A binder for the THUMP domain of the probable tRNA sulfurtransferase from Streptococcus agalactiae serotype V faced a mixed chemical problem. The site combined hydrophobic side chains from a helix and nearby strands with exposed backbone and charged groups. Covering such a surface shields carbon from water, but it can also strip polar atoms of their hydrogen bonds.

Target sequence: HEVAESLKEIFGIQAFSPSFKVEKNVDTLVKAVQEIMTSVYKDGMTFKITAKRSDHSFELDSRALNHTLGDAVFSVLPNIKAQMKQPDINLKVEIRDEAAYISYED

Starting nanobody (VHH): EVQLVESGGGLVQPGGSLTLSCAASGFTSPPKFMAWYRQAPGKKRELVAGVLLKGLAAYMDSVKGRFTISRDNAKNSVYLQMNSLRAEDTAVYYCAANENLGSGNAYWGQGTLVTVSS

Structure prediction before any mutation:
Amino acid sequence: HEVAESLKEIFGIQAFSPSFKVEKNVDTLVKAVQEIMTSVYKDGMTFKITAKRSDHSFELDSRALNHTLGDAVFSVLPNIKAQMKQPDINLKVEIRDEAAYISYED
Amino acid sequence: EVQLVESGGGLVQPGGSLTLSCAASGFTSPPKFMAWYRQAPGKKRELVAGVLLKGLAAYMDSVKGRFTISRDNAKNSVYLQMNSLRAEDTAVYYCAANENLGSGNAYWGQGTLVTVSS
């Protein structure tokens, strides 16, 4: 545990998850989620989609977003497992007034 | 052997522009994530901007609207266009490449110094 944290500090990497700005439409969100997940995934990892909306006028509510984006992940990573508690990848999707933002926690 | 070579750093006045370039060699396939980090004296290295294979980009808040990251997968190169530069942008900028986003083997360049000063 301490060795892994020391290696991060030796490399000088600040713990900062990138946040990807995406147009507010479902097809673009699906494609972005798929690219991010295939870029992060290693065999055996589990995932969760956490969607929220500060823009409540978006065409899908948070529950529909979770379902749609989760299905999109399974379509490109058919062996991945969902895990609601302590997932290896928590993909956060936020729909705001100006855009959507996707980030992850590993 | 993987190598990342940065170029384009220098001295520029506030409000000016610079383009940083990074050429990667030794990869058998284009890395899934390429990024620019920066480190100012006495501070931890921080992610400035990153870009995935298909061009999806992420930026730190303080550079959004001023910096643009792009990549050329045929040349295994990543670029950072920096506009409206401020004194706080002064740092050594490092190119980085990862096979996978987040965790995994990171490859680093030697860094290129950007100084924003009147």

Every structure here was modeled and every binding outcome predicted from those models, with nothing measured. Residues are numbered sequentially along each chain, without an antibody scheme.

At the start, the binder's CDR2 residues Leu52 and Leu56 lay against target Phe20 and Ile36, while its CDR3 residue Leu101 reached between the helix and strands. Each step applied one or more swaps to the working design, the best binder up to that point, and was judged against it.

## Step 1: Ala58Thr

Ala58, in the binder's CDR2, rested on target Pro18 and Phe20. With threonine there, predicted affinity rose, and the swap was kept. Thr58 preserved both contacts and added a hydrogen bond to the backbone of target Ser19. Its compact side chain probably satisfied a polar group without disturbing the packing.

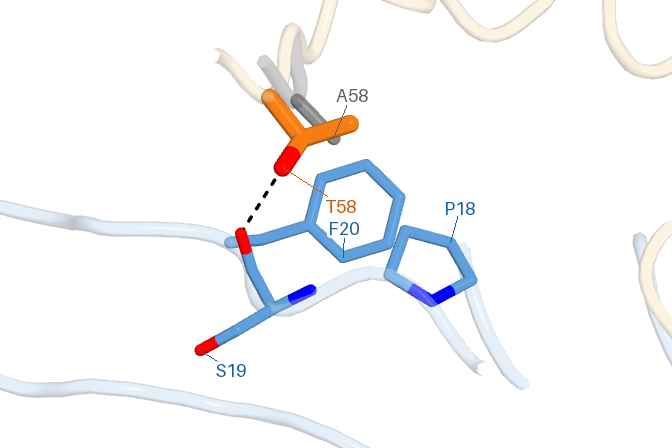
Ala58Thr beside target Pro18, Ser19 and Phe20, with the old side chain gray, the new one orange and target residues blue. Throughout, dashed lines are the polar contacts of just the one model drawn; a bond that most other predictions lack is treated as absent in the text.

## Step 2: Leu101Met

Binder Leu101 touched target Pro18, Phe20, Ser39, Val40 and Tyr104, and shared a backbone hydrogen bond with Ser39. The methionine variant outperformed it in silico and became the working design. Met101 kept that bond and traded Pro18 for target Phe16, which binder Phe33 now also met. The flexible, unbranched chain may have fitted this surface more easily.

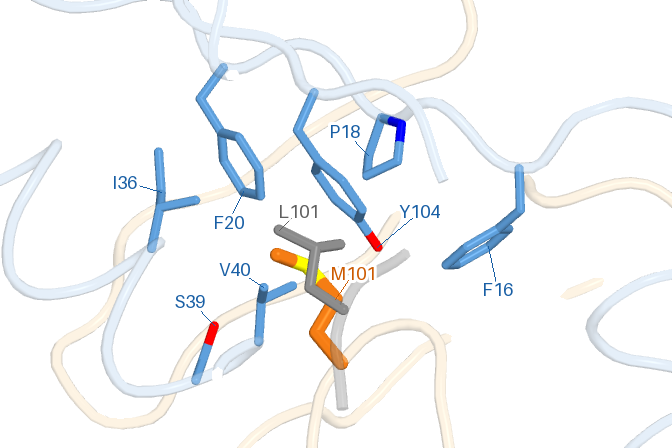
Leu101Met among target Phe16, Pro18, Phe20, Ser39, Val40 and Tyr104.

## Step 3: Lys54Leu

Lys54 in CDR2 lay against target Glu35 and bonded to it through its own backbone. Leucine was computed to be unfavorable and was dropped. Both interactions survived, although the binder shifted and its Trp108 met target Leu7. Losing a positive charge beside the glutamate was a likely cost.

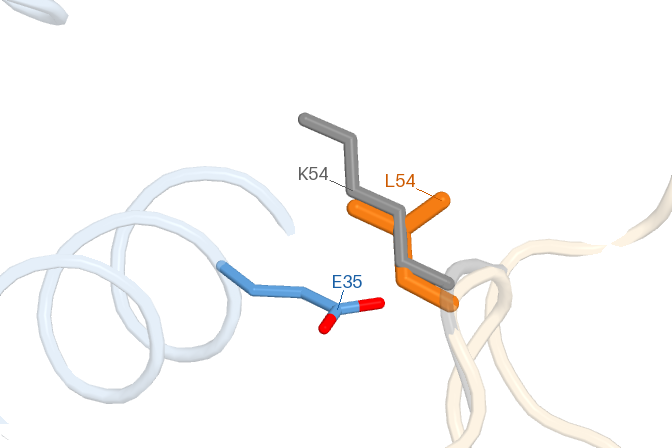
Lys54Leu next to target Glu35.

## Step 4: Thr58His

Binder Thr58 contacted target Pro18 and Phe20 and bonded to the Ser19 backbone. Predicted affinity fell sharply with histidine, so threonine stayed. His58 retained these interactions and also pressed on Ser19, while binder Phe33 moved from target Phe16 to Pro18. The contacts hardly explained so large a loss, though the ring may have been too bulky.

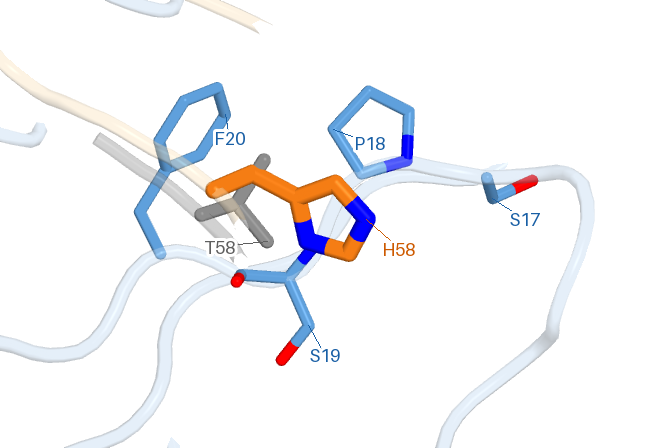
Thr58His with target Ser17, Pro18, Ser19 and Phe20.

## Step 5: Leu53Arg/Lys54His/Asn100Ser/Ala106Thr

In CDR2, Leu53 grazed target Glu35 and Lys54 bonded to it. In CDR3, Asn100 bonded to the backbone of target Ser39 and Tyr41, while Ala106 had no lasting partner. The variant was far inferior by the score and was discarded. No reliable binding arrangement emerged. Shortening Asn100 could have broken its bonds, but no single swap could be blamed.

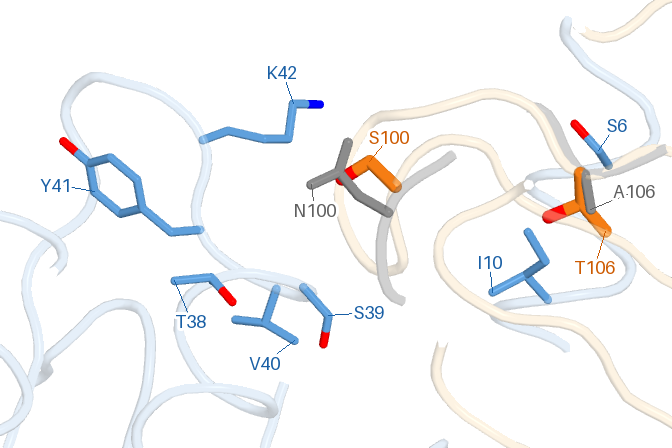
Asn100Ser and Ala106Thr, laid onto the earlier design's pose, near target Ile10, Ser39, Val40 and Tyr41.

## Step 6: Leu56Phe/Thr58Glu/Gly102Leu/Asn105Tyr

Binder Leu56 covered target Phe20, Ala32 and Ile36, and binder Thr58 sat along Pro18 to Phe20. In CDR3, Gly102 brushed target Phe16 and Tyr104, and Asn105 made no consistent contact. This combination underperformed badly in silico and was rejected. Its placement on the target was uncertain. Since every swap added bulk, crowding was a plausible cause.

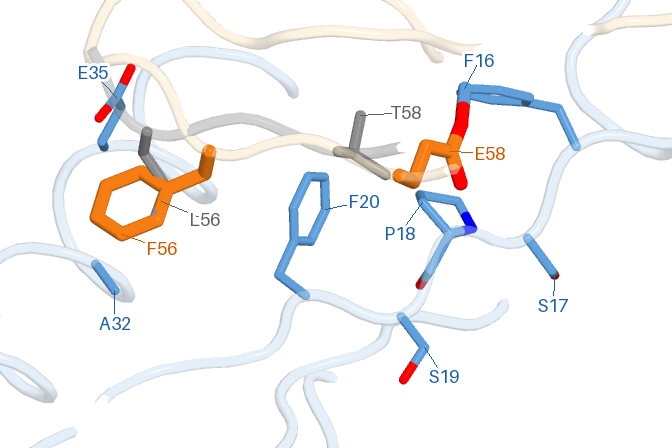
Leu56Phe and Thr58Glu near target Pro18, Ser19, Phe20 and Ala32.

## Step 7: Gly102Arg

Binder Gly102, only lightly touching target Phe16 and Tyr104, was now changed alone. Predicted affinity fell, and glycine remained. Yet Arg102 reached target Val40, Met45 and Tyr104, bonded to the Asp88 backbone and formed a salt bridge with Asp106. Immobilizing and dehydrating a long charged chain may have cost more than these contacts returned.

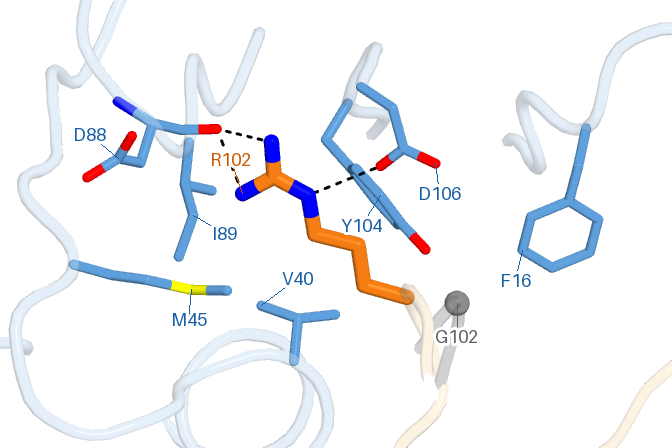
Gly102Arg among target Val40, Met45, Asp88, Tyr104 and Asp106.

## Step 8: Ala57Leu

Ala57 in CDR2 made only glancing contact with target Phe20. Leucine proved inferior by the score and was not kept. It merely skimmed target Ser19, Phe20 and Lys21, while binder Asn100 lost its bond to target Ser39. The added carbon apparently found nowhere to bury itself.

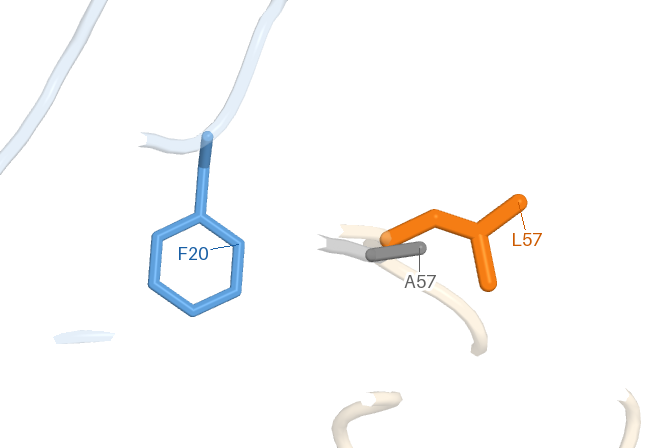
Ala57Leu beside target Phe20.

## Step 9: Asn98Arg

Asn98 in CDR3 had no regular contact with the target. The swap to arginine was computed to be unfavorable, leaving the working design unchanged. Arg98 found no partner either, so the contacts did not explain the result.

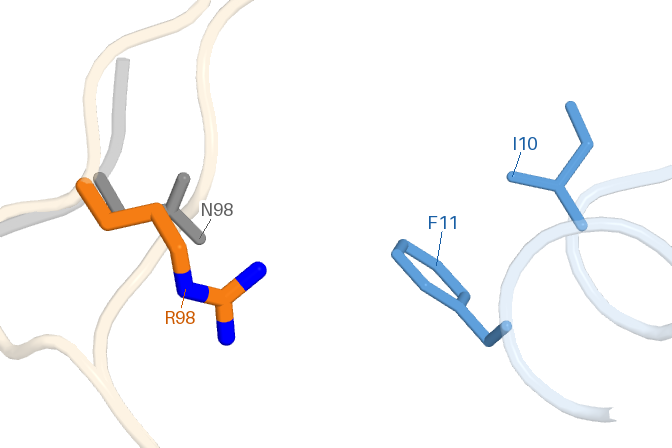
Asn98Arg with target Ile10 and Phe11.

## Step 10: Lys32Leu/Thr58Ala/Gly102Arg/Ser103Gly

Lys32 in CDR1 bonded to the backbone of target Thr38 and leaned on Ser39. Binder Thr58 held its bond to target Ser19, Gly102 grazed target Phe16 and Tyr104, and Ser103 grazed target Lys42. Predicted affinity fell steeply, and the set was dropped.

The binder shifted, and although its Arg102 again paired with target Asp106, the hydrogen bonds from binder positions 32, 58 and 100 disappeared. Ala58 and Arg102 had each been the poorer choice in isolation and probably contributed.

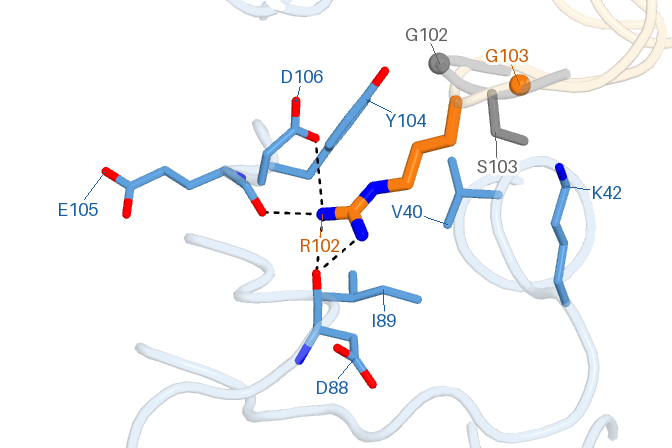
Gly102Arg and Ser103Gly near target Val40, Lys42, Asp88, Tyr104 and Asp106.

## Step 11: Ser103Asp

Ser103 in CDR3 scarcely reached target Lys42. The aspartate variant was superior by the score and became the working design. Asp103 settled against Lys42, suggesting a benefit from opposite charges, although no salt bridge appeared at this stage.

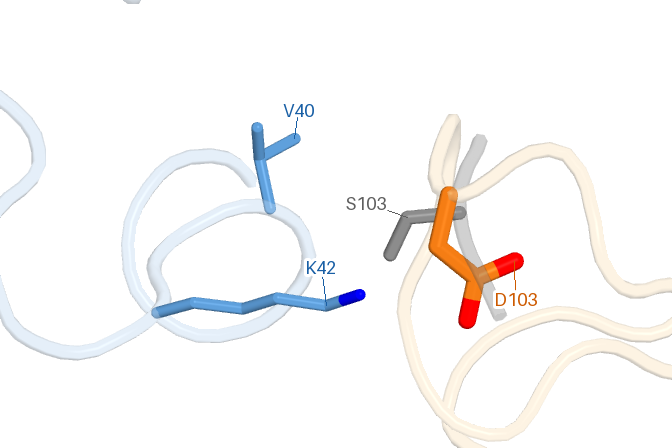
Ser103Asp beside target Val40 and Lys42.

## Step 12: Ala57Thr

Binder Ala57 still sat at the fringe of target Phe20. Threonine underperformed in silico, so alanine stayed. Thr57 made no closer contact, and the binder's framework Arg45 lost touch with target Ile13. With both a hydrophobic and a polar replacement disfavored, size seemed to matter more than polarity.

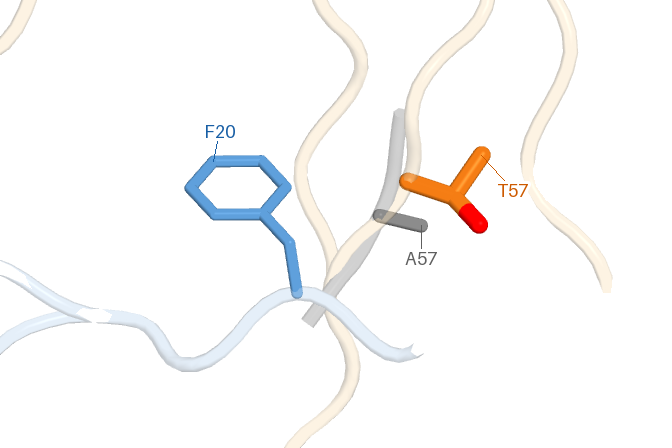
Ala57Thr beside target Phe20.

## Step 13: Phe33Leu/Lys54His/Asn100Ser/Gly102Asp

Binder Phe33, in CDR1, rested on target Phe16, which binder Gly102 also brushed. Binder Lys54 engaged target Glu35, and Asn100 now lay against target Lys42. Together the swaps were computed to be highly unfavorable and were abandoned. The complex could not be modeled with confidence. Lys54His and Asn100Ser had also appeared in step 5, which made them suspects without isolating either.

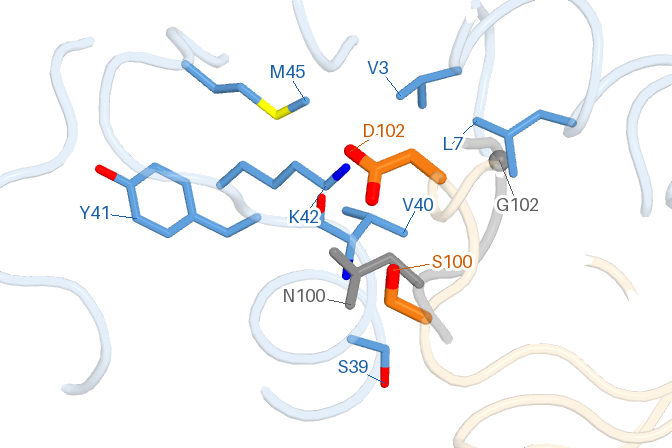
Gly102Asp and Asn100Ser near target Ser39, Val40, Tyr41 and Lys42.

## Step 14: Met101Leu

Binder Met101 now touched target Phe16, Phe20, Ser39 and Val40. Restoring leucine left predicted affinity essentially unchanged, and methionine was retained. In a shifted pose, Leu101 kept the backbone bond to Ser39 and exchanged Phe16 for target Tyr104, while binder Phe33 and Arg45 lost packing contacts. Methionine's earlier advantage may therefore have depended on the surrounding loop.

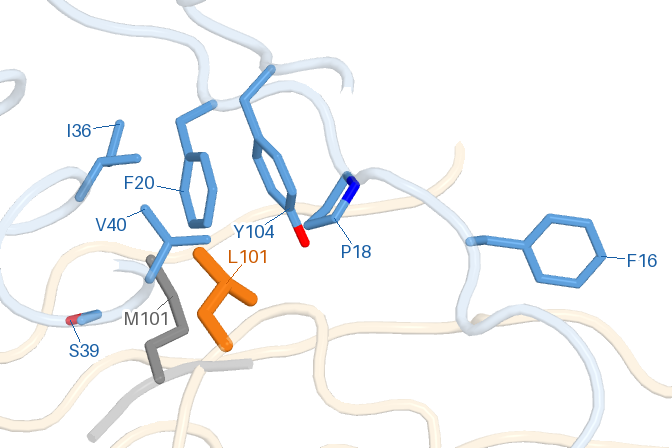
Met101Leu among target Phe16, Phe20, Ser39, Val40 and Tyr104.

## Step 15: Thr58Asp

Binder Thr58 still combined contact with target Pro18 and Phe20 with its bond to Ser19. Aspartate was far inferior by the score and was rejected. Asp58 kept the bond and Phe20 but lost Pro18, and the binder shifted, its Phe33 and Met101 leaving target Phe16. A charge beside this hydrophobic patch was probably costly. As with histidine, the hydrogen bond alone was insufficient.

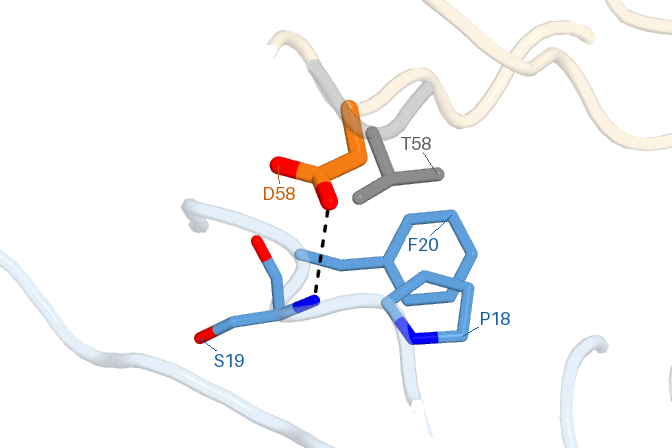
Thr58Asp with target Pro18, Ser19 and Phe20.

## Step 16: Pro30Leu/Gly102Ala/Gly104Lys/Ala106Pro

Binder Gly102 grazed target Phe16, whereas Pro30 in CDR1 and Gly104 and Ala106 in CDR3 had no stable contacts. Predicted affinity rose, and all four swaps were kept.

Ala102 nestled against target Val40 and Tyr104, and binder Lys104 met target Gln14, while Leu30 and Pro106 remained without partners. As the pose shifted, binder Asn100 gained packing and a backbone-directed bond with target Val40. Binder Phe33 and Met101 left target Phe16, and Phe33 moved onto Pro18. Replacing two glycines and adding a proline may also have stiffened CDR3, but the credit could not be divided.

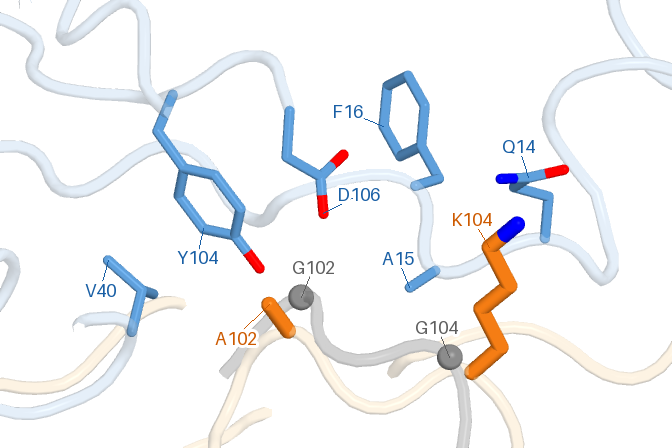
Gly102Ala and Gly104Lys near target Gln14, Phe16, Val40 and Tyr104.

## What the target wanted

The design from step 16 was the best overall, far superior to the start by the score and with a confidently predicted interface. It carried Pro30Leu/Ala58Thr/Leu101Met/Gly102Ala/Ser103Asp/Gly104Lys/Ala106Pro.

Final sequence: EVQLVESGGGLVQPGGSLTLSCAASGFTSLPKFMAWYRQAPGKKRELVAGVLLKGLATYMDSVKGRFTISRDNAKNSVYLQMNSLRAEDTAVYYCAANENMADKNPYWGQGTLVTVSS

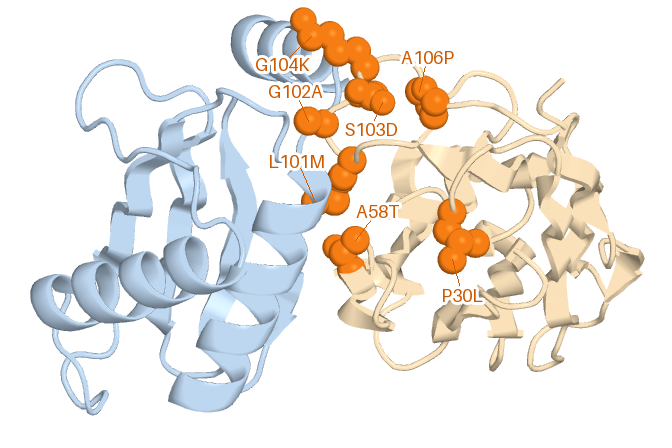
The whole final complex, with the target pale blue, the binder pale orange and side chains that differ from the start as orange spheres.

The predictions favored a hydrophobic center bordered by hydrogen bonds to the target's backbone. Binder Leu52 and Leu56 covered target Phe20 and Ile36, while methionine at binder position 101, or leucine in one background, spanned target Phe20, Ser39 and Val40. Binder position 58 did best with small, neutral threonine, which both packed and bonded. Binder Lys32 and Asn100 engaged the target backbone from Thr38 to Tyr41, though neither was tested alone.

At the edges, the predictions favored complementary charges, with binder Lys54 beside target Glu35 and binder Asp103 in a salt bridge with target Lys42 in the final model. Binder position 102 appeared best kept small, as glycine or alanine. The swaps to avoid were those adding bulk at 57, a ring or negative charge at 58, leucine at 54, or arginine at 98 or 102. Extra contacts alone did not ensure higher predicted affinity.